Researcher: What surface does this antibody Fv cover on its target, a type II bacterial toxin-antitoxin system ParE-like toxin domain-containing protein?

The target sequence is: MALKILSTPTFNRVVKKMPARDKKVVDQVVMEITAAPAIGKEKKGDLAGVFVFKFKINKQETLLAYRLLPDKRKPQEVVLLNIGSHENFYTIMKR

The starting Fv is: VH: EVQLVQSGAEVKKPGASVKVSCKASGYNFRGYDMHWVRQAPGQGLEWIGYIYPAYGDTTYRRKFQGRVTMTADTSTSTVYMELSSLRSEDTAVYYCARLVVFGNRLDYWGQGTLVTVSS VL: DVQVTQSPSSLSASVGDRVTITCRSSQSLKDDDGDDILSWYLHKPGKAPQLLIYEASERASGVPDRFSGSGSGTDFTLTISSLQPEDFATYYCQQSKSEPYTFGQGTKVEIK

Modeller: It covers a helix and a lysine-rich stretch of strands and loops. Every structure and binding effect here is a computed best guess, not a measurement. Numbering is sequential along each chain. Binder residues carry VH or VL, and unprefixed residues are the target's.

Researcher: The first trial is D to G at VH position 33, where the aspartate rests against K56 in a salt bridge. Does that compromise binding relative to the start?

Modeller: Yes, predicted binding suffers badly, so the start remains the incumbent. No reliable pose emerges, but losing the charge partner for K56 is a plausible cause.

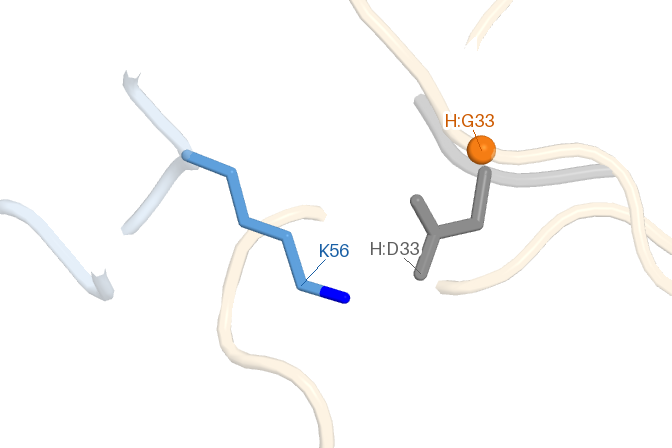
D to G at VH 33 near K56, overlaid on the earlier pose, with the old residue gray, the new orange and the target blue. Each close-up shows one of several predicted models, with close polar atoms joined by dashes; some don't hold up in repeat predictions, and the text doesn't count them.

Researcher: VH N28, in CDR-H1, only grazes Q28, V29 and E32. Would swapping the incumbent for the N to S variant improve our hit?

Modeller: No, a large predicted setback. The variant cannot be placed with confidence, and such faint contacts don't explain the drop.

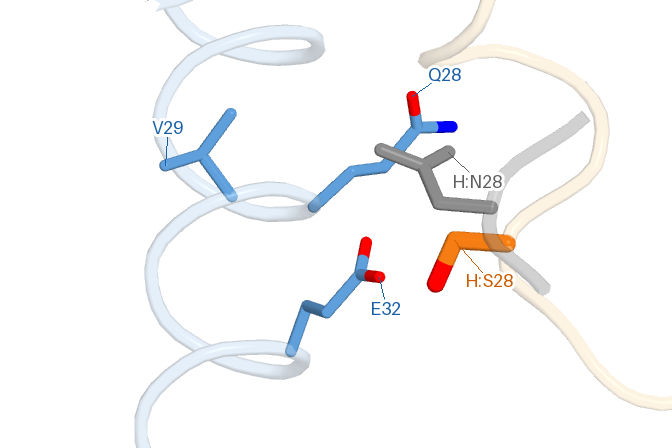
N to S at VH 28, beside Q28, V29 and E32.

Researcher: Rate N to H at that same lightly touching position as positive, negative or null for affinity.

Modeller: Strongly negative, the prediction says. Again the pose is uncertain, leaving the cause unclear.

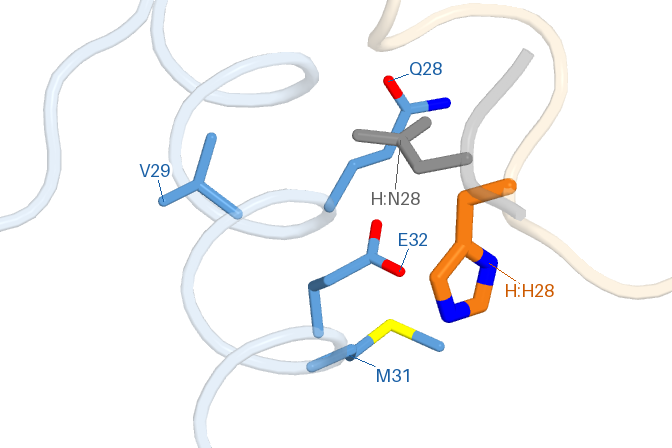
N to H at VH 28, beside Q28, V29, M31 and E32.

Researcher: In CDR-H3, VH F102 lies against K41 and K54. F to W there: keep or toss?

Modeller: Keep; modelled binding improves, making this the incumbent. Tryptophan retains both lysines and reaches V52. Its larger ring probably covers more of the nonpolar surface offered by valine and the lysine stems.

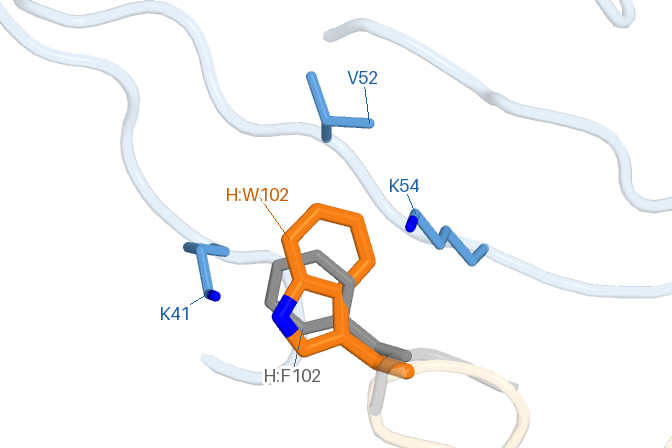
F to W at VH 102, with K41, V52 and K54.

Researcher: Next is G to I at VH position 31, which has no consistent target contact. Does it compromise binding?

Modeller: No, it's a predicted improvement, and it carries forward. Isoleucine nestles against Q28, V29 and E32, probably filling vacant space along the helix. VH R30 adds packing with Q28, and VH W102 hydrogen-bonds to the V52 backbone, although VH D33 and VH V101 lose some packing on the strand.

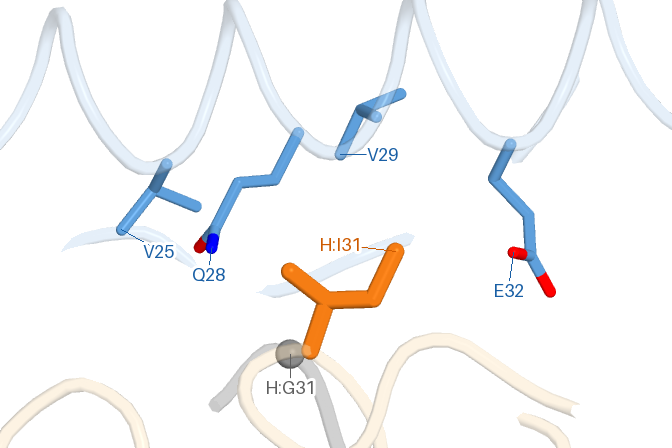
G to I at VH 31, with V25, Q28, V29 and E32.

Researcher: VL D33, in CDR-L1, forms a salt bridge with K54. Would changing D to S improve our hit?

Modeller: No, it computes as a lateral change, so the aspartate stays. Serine gives up the bridge and merely brushes H86, suggesting that this charge pair adds little.

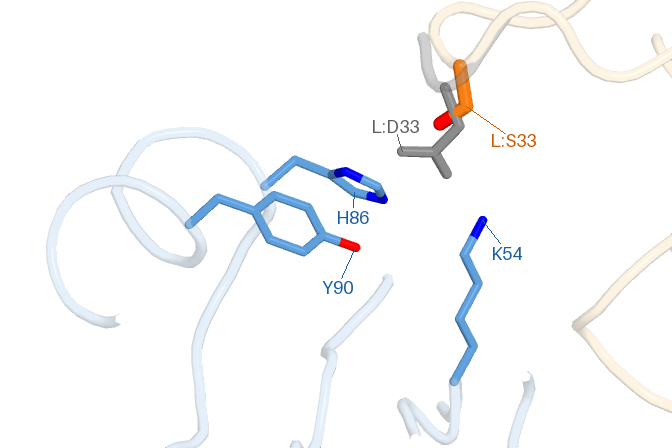
D to S at VL 33, with K54, H86 and Y90.

Researcher: How do you rate Y to T at VH position 27, where tyrosine just skims E32?

Modeller: Null for predicted affinity, most likely, and the incumbent stands. Threonine hydrogen-bonds to E32 and VH I31 reaches F53, while VH R30 leaves K24. These shifts apparently bring no net gain.

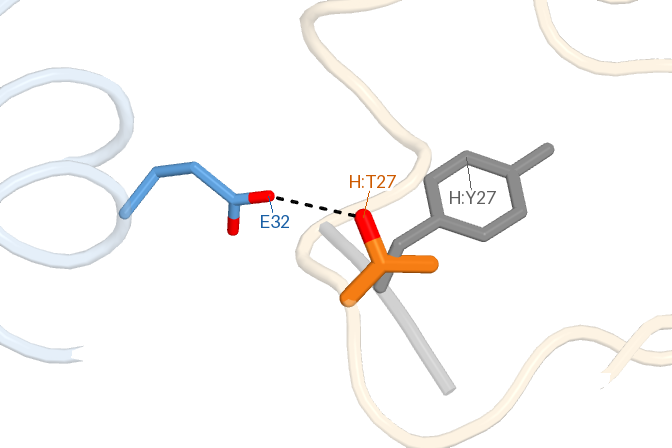
Y to T at VH 27, beside E32.

Researcher: VH W102 contacts K41, V52 and K54 and bonds to the V52 backbone. W to P: keep or toss?

Modeller: Toss; binding is expected to worsen. Proline makes only glancing contact with I39 and K54. It lacks both the broad ring and the hydrogen-bond donor, which likely accounts for the loss.

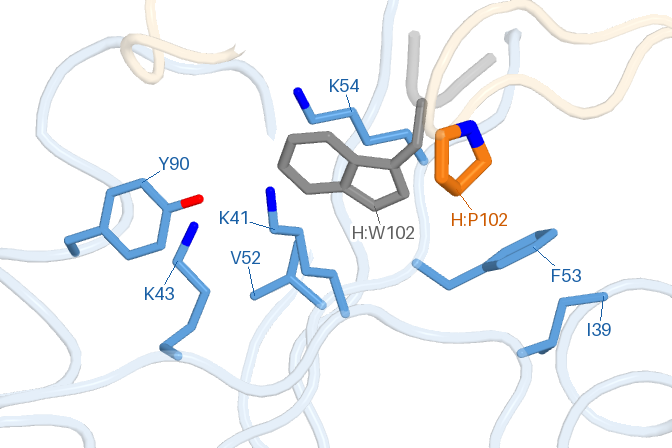
W to P at VH 102, with target residues including I39, K41, V52 and K54.

Researcher: Back at VH position 33, aspartate still pairs with K56. Does D to F compromise binding relative to the incumbent?

Modeller: Yes, in the prediction it does, so aspartate remains. Phenylalanine leans on K56 and a few contacts appear elsewhere, but the salt bridge goes, as does the bond from VH W102 to V52. With glycine also faring poorly, the charge seems to matter.

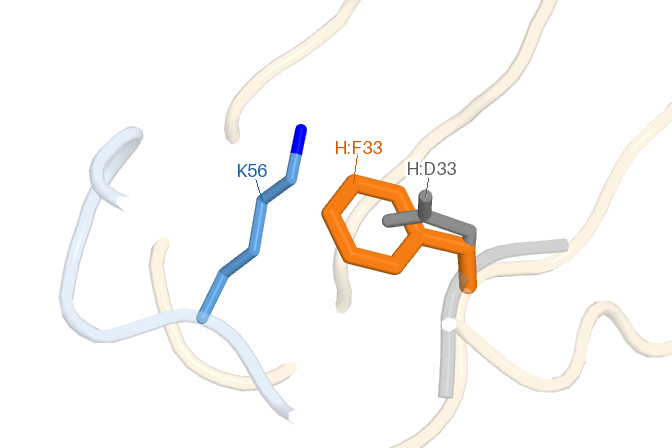
D to F at VH 33, beside K56.

Researcher: In CDR-H2, VH Y52 lies along K56 and hydrogen-bonds to its backbone. Would the Y to R variant improve our hit?

Modeller: No, it's a large computed setback and is dropped. Arginine instead contacts N58 and K59, bonding to the N58 backbone, and among other shifts VH D57 loses its packing with K59. Giving up the hold on K56 while adding positive charge among lysines is probably costly.

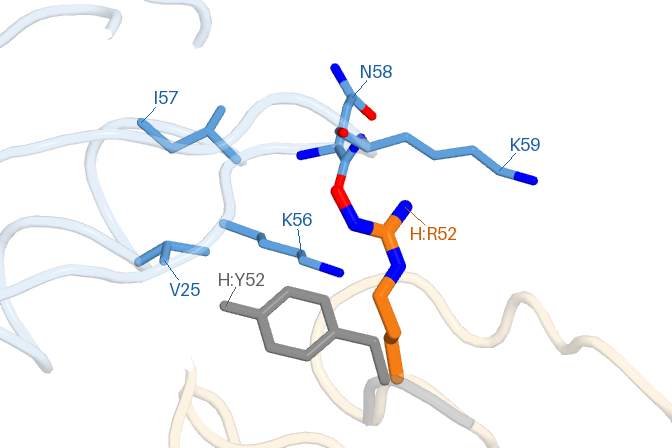
Y to R at VH 52, with V25, K56, I57, N58 and K59.

Researcher: VH R30 touches the like-charged K24, and both contacts and hydrogen-bonds to Q28. Is R to L positive, negative or null?

Modeller: Null, most likely, as modelled, so arginine stays. Leucine retains only the packing with Q28. Relief from repulsion may offset the lost contacts.

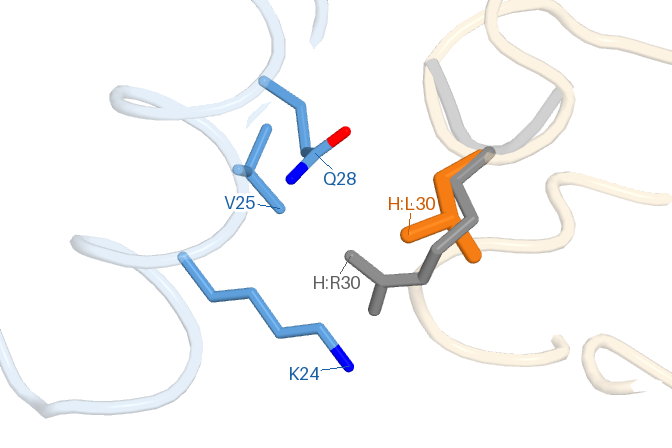
R to L at VH 30, with K24, V25 and Q28.

Researcher: And R to T at VH position 30, replacing the same arginine against K24 and Q28: keep or toss?

Modeller: Either. Predicted binding is about the same, and the incumbent stays. Threonine hardly reaches Q28, while VH N28 settles against it. Together with leucine, this suggests a tolerant position.

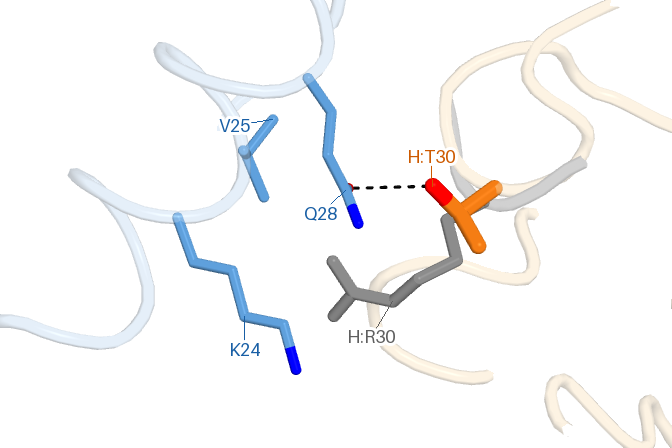
R to T at VH 30, with K24, V25 and Q28.

Researcher: In the incumbent, VH N28 sits against E32 and hydrogen-bonds to it through its own backbone. Does N to V compromise binding?

Modeller: No, the prediction improves, giving a new incumbent. Valine preserves those contacts and adds Q28 and M31, so a compact nonpolar branch seems to suit the helix. Serine and histidine are more polar, though their trials use the starting background, which limits the comparison.

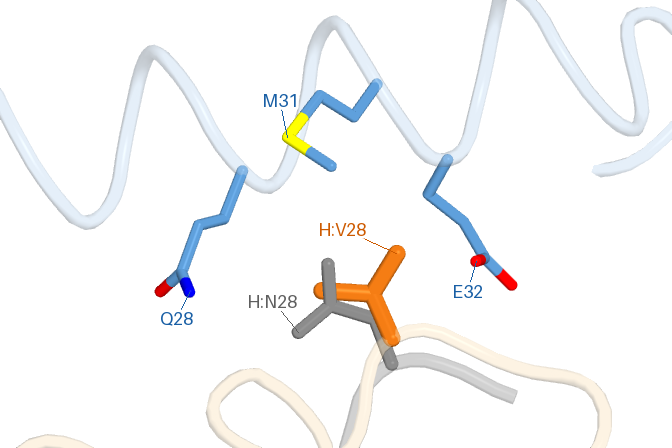
N to V at VH 28, with Q28, M31 and E32.

Researcher: VH I31 rests on Q28, V29 and E32. Would swapping to the I to L variant improve our hit?

Modeller: No, a large setback is predicted, so isoleucine stays. Leucine touches the same residues, but VH V28 loses M31 and VH Y32 loses F53, while VH V101 gains F55 and VL D31 bridges to K54. The different branching may unsettle CDR-H1, though the contacts don't fully explain so large a drop.

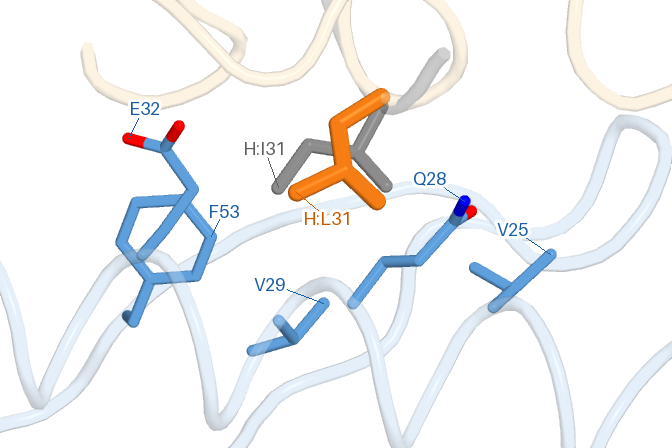
I to L at VH 31, with V25, Q28, V29, E32 and F53.

Researcher: Rate V to L at VH position 101, where valine meets K54 and E61 from CDR-H3.

Modeller: Positive for predicted affinity, most likely, and the mutation is kept. Leucine spans K54, F55 and K56, and VH I31 gains F53, although VL D33 loses its bridge to K54. The longer side chain probably fits this strand better.

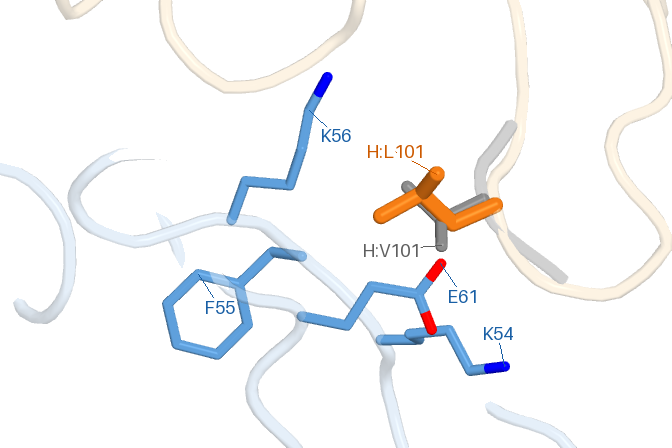
V to L at VH 101, with K54, F55, K56 and E61.

Researcher: Which design is best overall?

Modeller: The one with four VH mutations: N to V at 28, G to I at 31, V to L at 101 and F to W at 102. Its predicted binding is far better than the start's, and its interface is modelled with confidence.

Its sequence is: VH: EVQLVQSGAEVKKPGASVKVSCKASGYVFRIYDMHWVRQAPGQGLEWIGYIYPAYGDTTYRRKFQGRVTMTADTSTSTVYMELSSLRSEDTAVYYCARLVLWGNRLDYWGQGTLVTVSS VL: DVQVTQSPSSLSASVGDRVTITCRSSQSLKDDDGDDILSWYLHKPGKAPQLLIYEASERASGVPDRFSGSGSGTDFTLTISSLQPEDFATYYCQQSKSEPYTFGQGTKVEIK

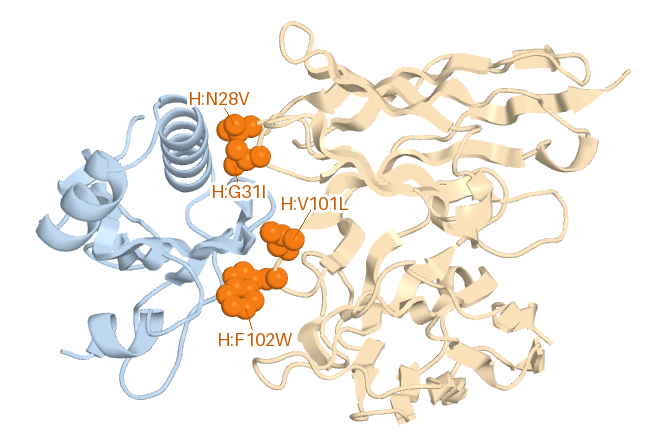
The final complex, with the target pale blue, the binder pale orange and side chains that differ from the start as orange spheres.

Researcher: So what does this target want from a binder?

Modeller: The predictions favor closely fitted nonpolar side chains: valine at VH 28 and isoleucine at VH 31 on the helix, and leucine at VH 101 and tryptophan at VH 102 along the strand from V52 to K56. They also favor holding K56 with both an aspartate at VH 33 and a tyrosine at VH 52. In the modelled complex, VH Y55 bonds to D22, VH Y32 and VH R98 engage E32, and VL D35 and VL E55 pair with K41, though no trial tests these.

VH 27, VH 30 and VL 33 tolerate the mutations tried. The predictions argue against removing the charge at VH 33, arginine at VH 52, proline at VH 102, and serine or histidine at VH 28. At VH 31, shape appears to matter enough that even leucine is best avoided.